Engineer: How does this starting minibinder sit on its target, thiamine diphosphokinase from Bacteroides heparinolyticus?

Target: MTMKQIYNKVEAVVLANGEYPTHPLPSEVLAKAPYVVCCDGAADEYIRRGNIPDAIIGDGDSLSKENMLRYGHLLHRINDQETNDQTKAVNFLLAQGKQRIAILGATGKREDHTLGNISLLIDYMRAGADVRTYTDYSVIIPCRDVCSFACRPKQQISIINFTSRDLHAEGLA

Starting design: QKKKSSYFYAIINYNDDDDDDDDDDGKIYLLQIRSTDGKFHFSVRDPNTGKIKKTSDDVDSVIQ

Folding the sequences together gives this model.
């Protein structure tokens, strides 16, 4: 896959604290983002690579001492124990009127965090975001009734439907 | 009474075995996925002409 793929023109990126992007496509989305919010310790790696985040969401414990001194003024501590940092970052962006959001770094570590991060995409769409998660393997797009998107011949596409029918996958609710 | 929406996730793989995609023709199509009562309908459209190239209830038959 080439870097000539059509970007969804994003207003902001949420960089979560999973595996940092290595694939050219999410890497280009991150490099061209007009606004980047880092979750937690993702800011340390983003900065180490020569970048400056526009905001950092978290409690500050995951930042290096040097980065806390230099960039602590970008840190936003949101007191809500019921939501993860990805959700806090998305809500932060929506409050600023940013709607087209790419989420990066949301997968590749603990599976329960990954599944949670992916499943929350529908909630963000219902809250008014035009949101997509980019991994090193795929883009994941929440859809309601109908979606349209650019594709190439022979593109592999999977459809996951957790709740739209009475899900019967044996052993599931 | 309000009609219930159908929610799903589309996962679009980058197809980066990279040995097959180096010579793509540059052609990009519009894929539409519609969910009705838990069933999916797929159509592929040429973005330049607006004409539908394919429709199917089977994703493999429209994107291959």

Analyst: All structures and outcomes here are computed predictions, not measurements. The binder's first strand, Y7 to N13, pairs backbone to backbone with target strands around I141 and S158. Its second, Y29 to S35, runs along target D145 to C151, while F40 and F42 on its third cover target I159. Residue numbers above 64 always belong to the target; lower ones are the binder's unless I say otherwise.

Engineer: Take that as the reference. Up, down or flat: binding after L31->F + F40->D?

Analyst: Down, by prediction. On the second strand, F31 keeps leucine's contacts and adds C151. D40 gives up the phenylalanine's hold on I159, and a carboxylate is a poor cover for that greasy residue. Either substitution could be responsible.

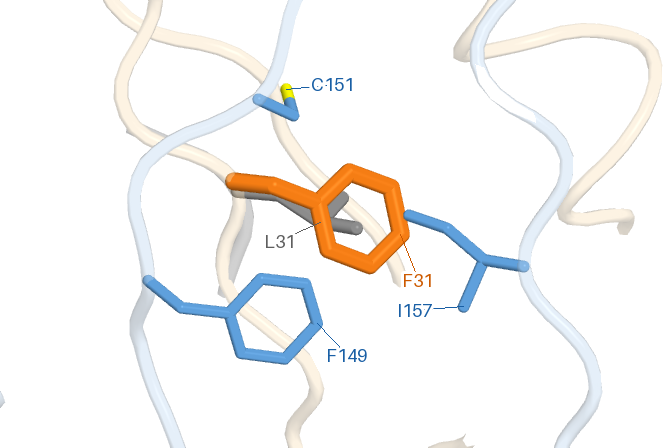
L31->F near target F149, C151 and I157, with the old side chain gray, the new one orange and target residues blue. In every panel, a dashed line is a polar contact in that particular model; the text counts only contacts that most of the models share.

Engineer: Is the binder improved by N15->H + Y29->W?

Analyst: It appears not; predicted binding hardly changes. Loop residue 15 trades hydrogen bonds to the K154 and Q156 backbone for contact with R152. W29, like tyrosine, pairs with C151 and rests on P153, so the larger ring adds no new partner.

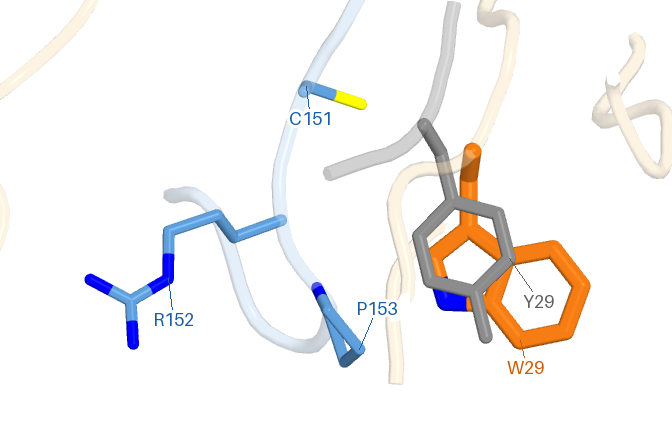
Y29->W beside target C151, R152 and P153.

Engineer: True or false: compared with the reference, S6->D + F8->W + Y29->F + Q32->M changes binding very little.

Analyst: True, as modelled. W8 reaches beyond C143 and I159 to C147, F149 and N161, F29 spreads onto C151 and R152, and M32 stays against V146. Loop residue D6, however, puts negative charge near D145, so gains and costs may cancel.

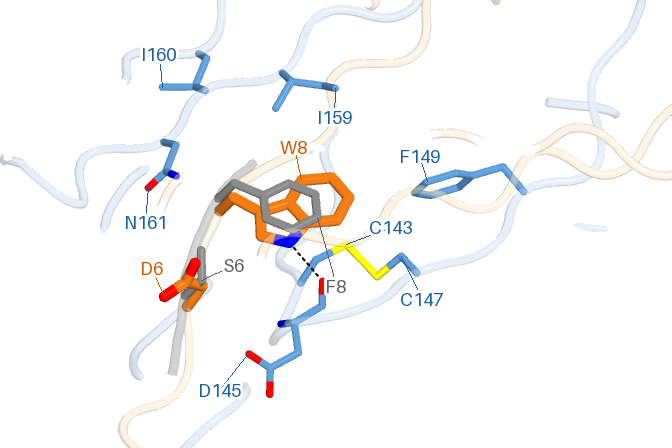
F8->W and S6->D with target C143, D145, C147, F149 and I159.

Engineer: What's N15->T + I33->V likely to do to binding?

Analyst: Likely nothing. T15 hydrogen-bonds to R152 instead of the K154 and Q156 backbone. The shorter V33 loses F149 but retains I159 and its strand pairing with C147, which seems sufficient.

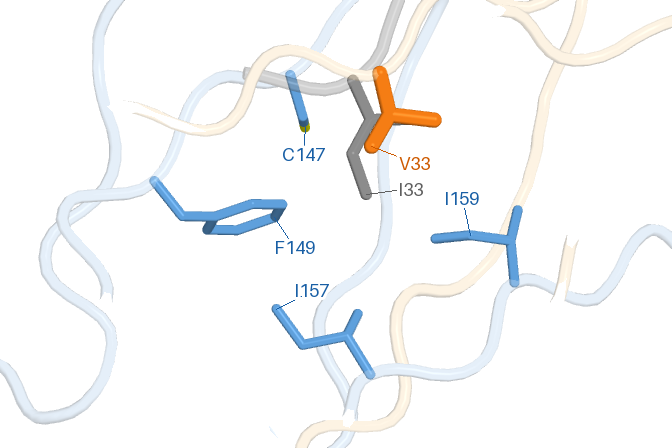
I33->V among target C147, F149, I157 and I159.

Engineer: Up, down or flat after S5->W + Y9->V + L30->M + S35->Q?

Analyst: Flat, in the prediction. V9 still meets hydrophobic I118, I122 and F162 but loses tyrosine's hydrogen bond to S119, while Y7 gains backbone bonds with F162 and T163. W5 drops a hydrogen bond to R144, M30 extends to S148 and A150, and Q35 bonds to N161 and T163. The exchanges appear to balance.

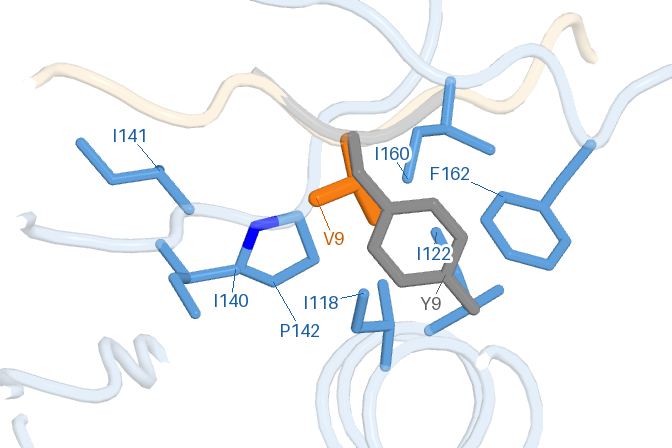
Y9->V facing target I118, I122, I140 and F162.

Engineer: Does A10->Q + I12->N + Y14->W + R34->I improve things?

Analyst: It appears not; predicted binding is far worse, and the binder has no reliable placement from which to read new contacts. A10 and I12 normally lie against F149, where polar amides plausibly fit badly. The mutant also replaces Y14, which bonds to the T135 and S138 backbone, and R34, beside V146. I cannot single out a cause.

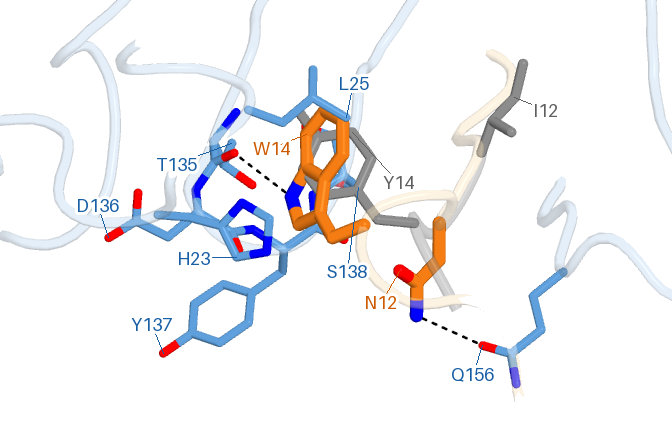
Y14->W and I12->N with target H23, L25, T135, Y137, S138 and Q156.

Engineer: True or false: S6->G + A10->R + I11->V + F40->L makes little difference.

Analyst: False; modelled binding deteriorates. R10 brings a long, charged chain against I141, C143 and F149, close to the like charge of R132, which looks unfavorable. V11 also loses I160. G6 preserves the backbone bonds to D145, and L40 still reaches I159.

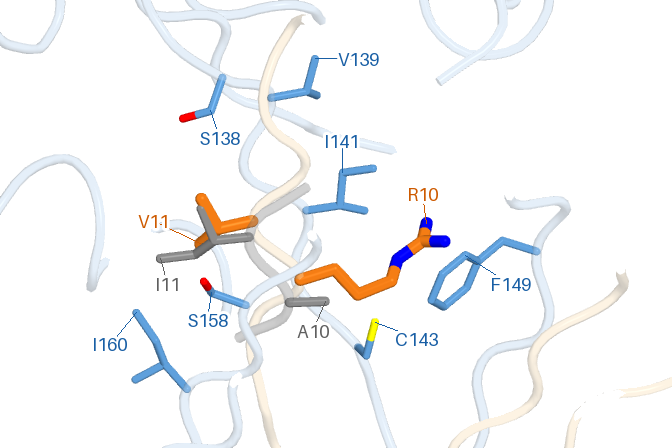
A10->R and I11->V near target I141, C143, F149 and I160.

Engineer: What should F8->L + I12->P + Q32->E + T55->E do?

Analyst: Likely nothing. L8 keeps C143 and I159, E32 keeps V146, and position 55 stays off the interface. Proline usually disrupts strands because it lacks a backbone NH, yet P12 still bonds with V139 and lies against F149, so it may serve as another compact nonpolar residue.

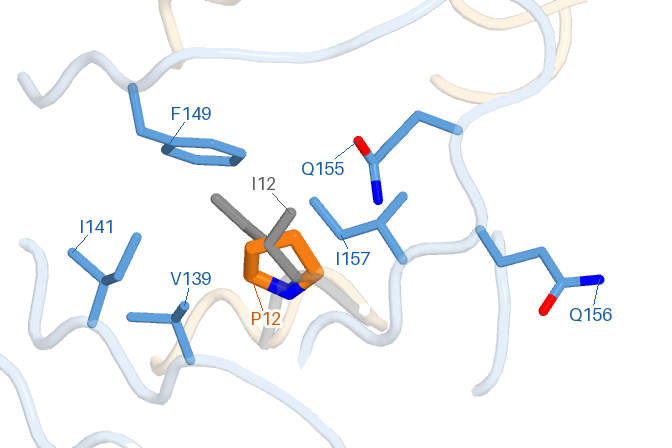
I12->P among target V139, I141, F149 and Q155.

Engineer: Which way does binding go with S6->L + A10->S + K27->L + G38->E?

Analyst: Down, as computed. L6 and S10 keep their predecessors' contacts, loop residue 27 still only grazes the target, and 38 remains clear of it. A hydroxyl beside F149 may be unwelcome, and I12 loses side-chain contact with V139, but the contacts offer no clear explanation.

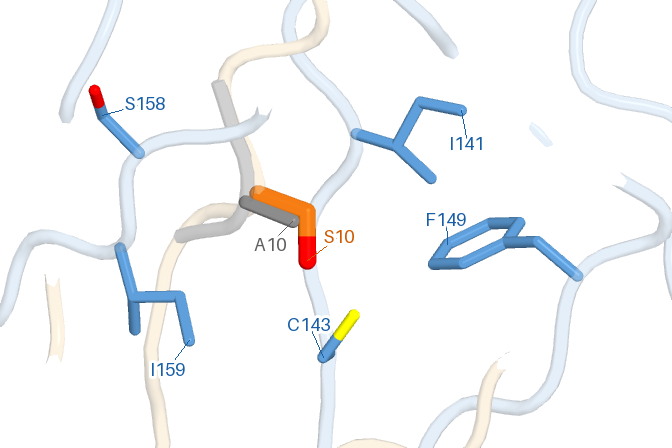
A10->S beside target I141, C143 and F149.

Engineer: Is the binder improved by F8->M + I11->Q?

Analyst: It appears not; predicted binding worsens. M8 keeps the phenylalanine's partners. Q11 gains a hydrogen bond to S138 but loses I160, as V11 does. I infer that this first-strand position prefers a nonpolar chain long enough to span I140 and I160.

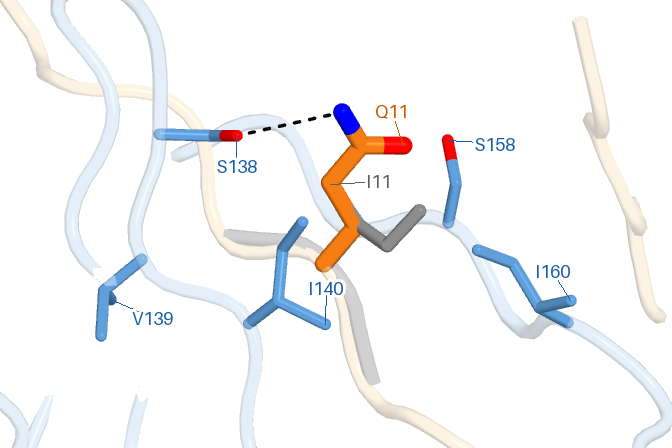
I11->Q near target S138, I140 and I160.

Engineer: True or false: Q1->G + Y9->V + I12->V + N13->Y leaves binding much the same.

Analyst: False; predicted binding improves, and this mutant becomes the reference. Y13 gives up asparagine's hydrogen bond to Y137 and lays its ring against S138 and Q156. V9 sits among I122, I140, I160 and F162, V12 retains F149 and I157, and terminal G1 makes no lasting contact. Y7 again gains backbone bonds with F162 and T163. Valine and tyrosine both suit strands, which may help, but Y9->V also appears in a flat mutant and no substitution is isolated.

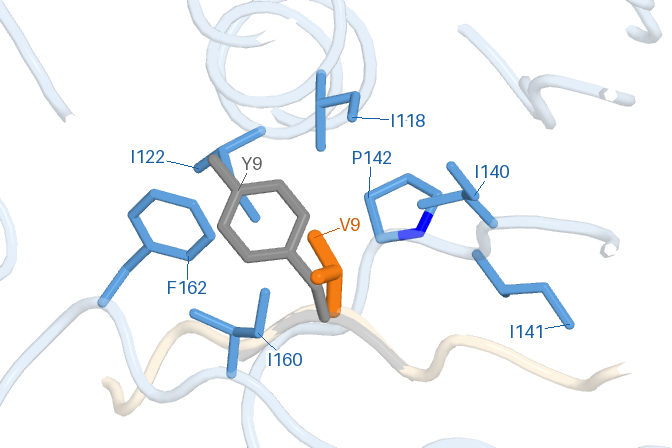
Y9->V with target I122, I140, I160 and F162.

Engineer: From there, what's I28->V + R34->S + F40->E + F42->R likely to do?

Analyst: Likely diminish binding greatly. V28 and S34 keep A150 and V146, respectively. On the third strand, E40 loses N161 and R42 scarcely reaches I159, while I63 loses its backbone bond with K154. Replacing both aromatic rings with charges probably spoils the cover over I159, and perhaps the binder's own fold.

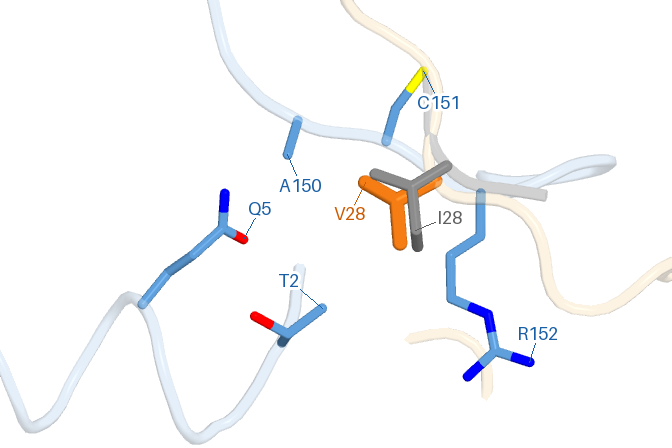
I28->V near target Q5, A150 and C151.

Engineer: Up, down or flat for N15->L + I63->L?

Analyst: Up, by prediction, making this the new reference. N15 only brushes the target at this stage, whereas L15 lies along R152, K154 and Q155, whose side chains have nonpolar stems. Near the binder's C-terminus, L63 adds C151 to Q155 and I157, and V59 now reaches I157. Both leucines may help enclose this target loop, though their shares are unknown.

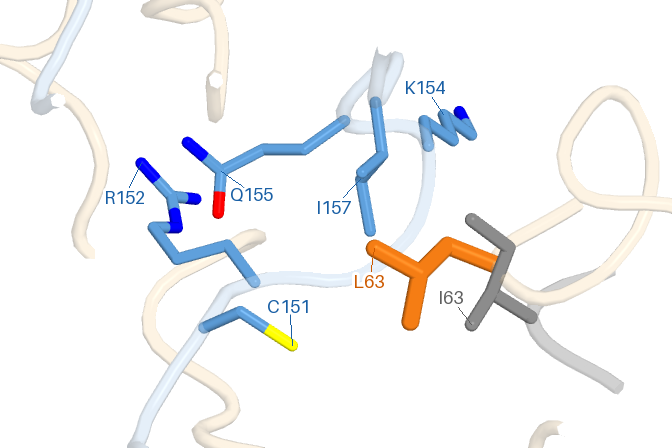
I63->L beside target C151, K154, Q155 and I157.

Engineer: Does D19->Y + K27->L + I28->M + L31->Y improve on that?

Analyst: It appears not; modelled binding worsens. Y19 finds target P24 and L25, L27 stays on P153, and M28 adds C151 and R152. Y31 leaves the F149 side chain to hydrogen-bond with the R152 and Q155 backbone, while V12 loses F149 and V9 loses I122. The new contacts may come at the expense of the central packing.

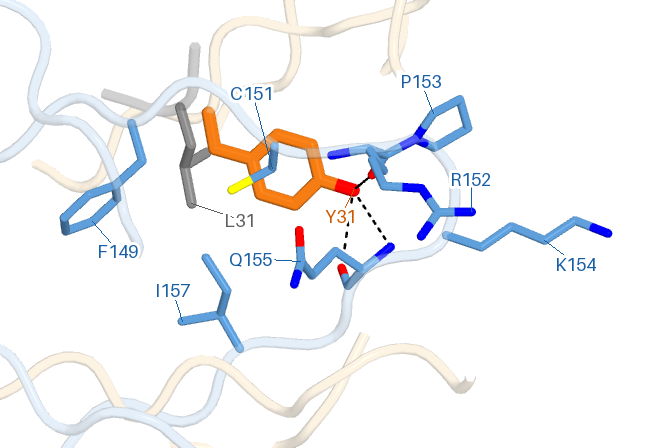
L31->Y with target F149, C151, R152, Q155 and I157.

Engineer: True or false: F8->L + A10->I has little effect.

Analyst: False; predicted binding deteriorates sharply. L8 loses side-chain contact with C143 and C147, I10 extends beyond F149 to C143 and I159, and V9 loses I140 and I160. Since F8->L is tolerated in an earlier background, I suspect that the bulk of I10 pushes the strand out of place.

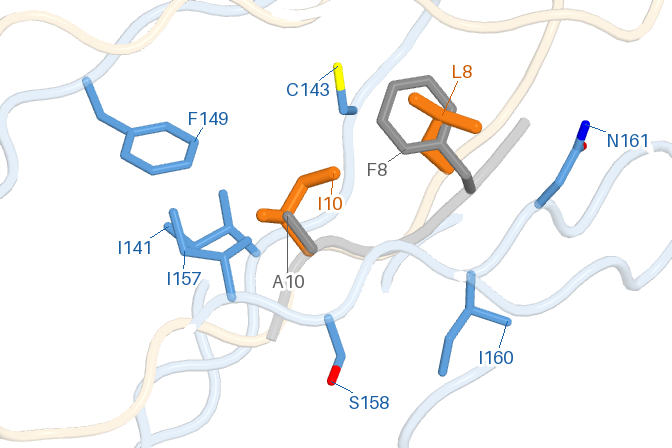
F8->L and A10->I among target I141, C143, F149 and N161.

Engineer: What would you expect from V9->L + L15->K + L31->M + F42->L?

Analyst: Likely diminished binding. L9 adds P142 but loses side-chain contact with I118 and I160. K15 bonds to the P153 backbone but leaves K154 and Q155, and L42 nearly lets go of I159. M31 adds C151 and I157 as L63 loses C151. Several hydrophobic contacts loosen together, so blame is hard to assign.

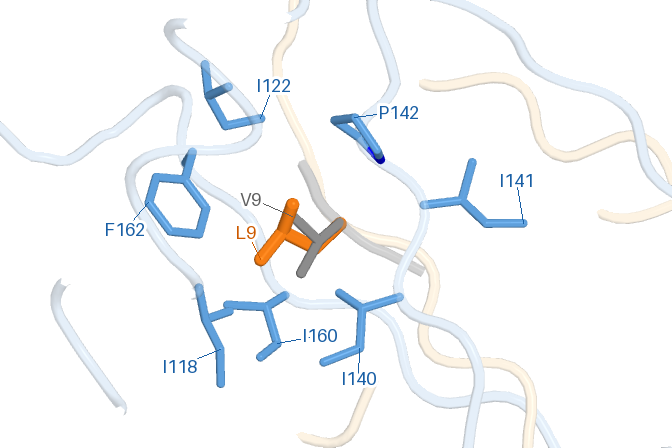
V9->L facing target I118, I122, P142 and I160.

Engineer: Up, down or flat with L31->F + S35->H?

Analyst: Down, as modelled. H35 keeps the backbone bond with D145. F31 adds C151 and I157, but L63 loses C151 and Q155, suggesting that the ring competes with it for space.

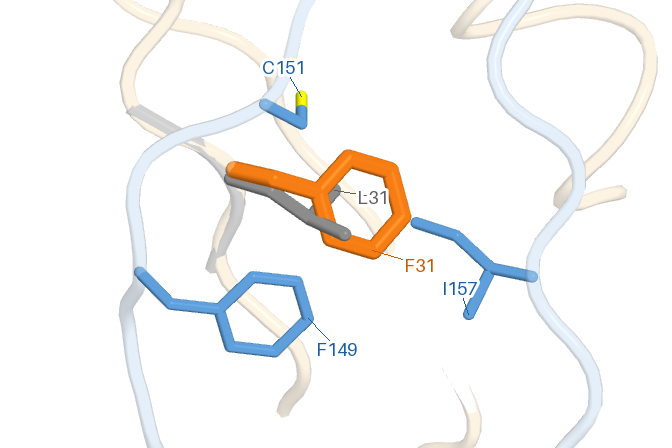
L31->F against target F149, C151 and I157.

Engineer: Is the binder improved by D25->E + L31->F + F40->Y + L63->F?

Analyst: It appears not; predicted binding worsens. Loop residue E25 remains marginal, Y40 keeps I159 and hydrogen-bonds to N161, and F31 again adds C151 and I157. F63 shifts to R152 and P153, abandoning Q155, I157 and the backbone bond with K154. This corner may be too tight for the added rings.

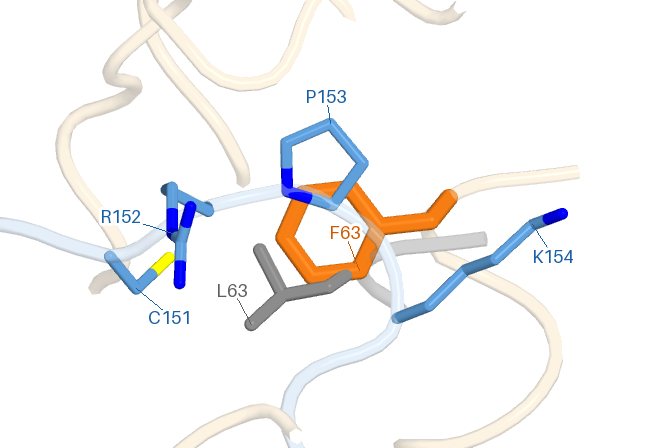
L63->F, with the old binder overlaid on the new pose, near target C151, R152, P153 and K154.

Engineer: Which design comes out best overall?

Analyst: The one carrying Q1->G + Y9->V + I12->V + N13->Y + N15->L + I63->L. It is predicted to bind far better than the start, with a confidently modelled interface.

Final design: GKKKSSYFVAIVYYLDDDDDDDDDDGKIYLLQIRSTDGKFHFSVRDPNTGKIKKTSDDVDSVLQ

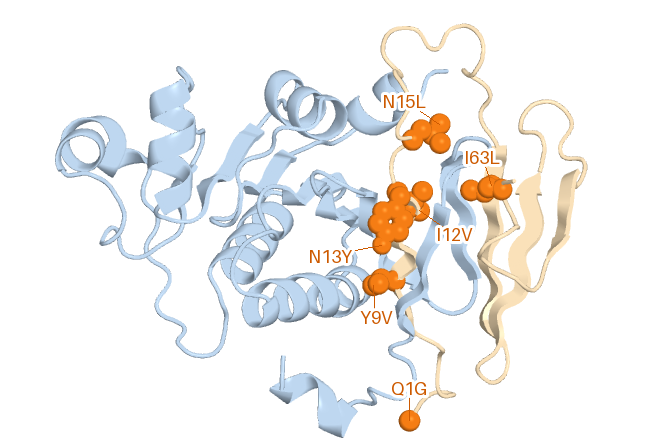
The final complex, with the target pale blue, the binder pale orange and side chains that differ from the start as orange spheres.

Engineer: So what does this target want from a binder?

Analyst: The predictions favor backbone pairing along the binder's first two strands, backed by closely fitted nonpolar side chains. On the first, that means valine at 9 toward I122 and F162, alanine at 10 against F149, isoleucine at 11 across I140 and I160, and a compact nonpolar residue at 12. Tyrosines at 7, 13 and 14 flank them. Leucine suits 31 against F149, and 15 and 63 around the target loop near Q155, while phenylalanines at 40 and 42 cover I159. Position 29 tolerates different aromatics, and 32 accepts varied chemistry.

They disfavor anything larger or more polar at 10, shorter or polar residues at 11, charges at 40 and 42, and rings at 31 or 63. Every mutant that replaces A10, I11, L31 or F40 fares worse, although each carries other substitutions, so these preferences remain inferences. Extra contacts alone do not guarantee better predicted binding, especially when they displace a neighbor.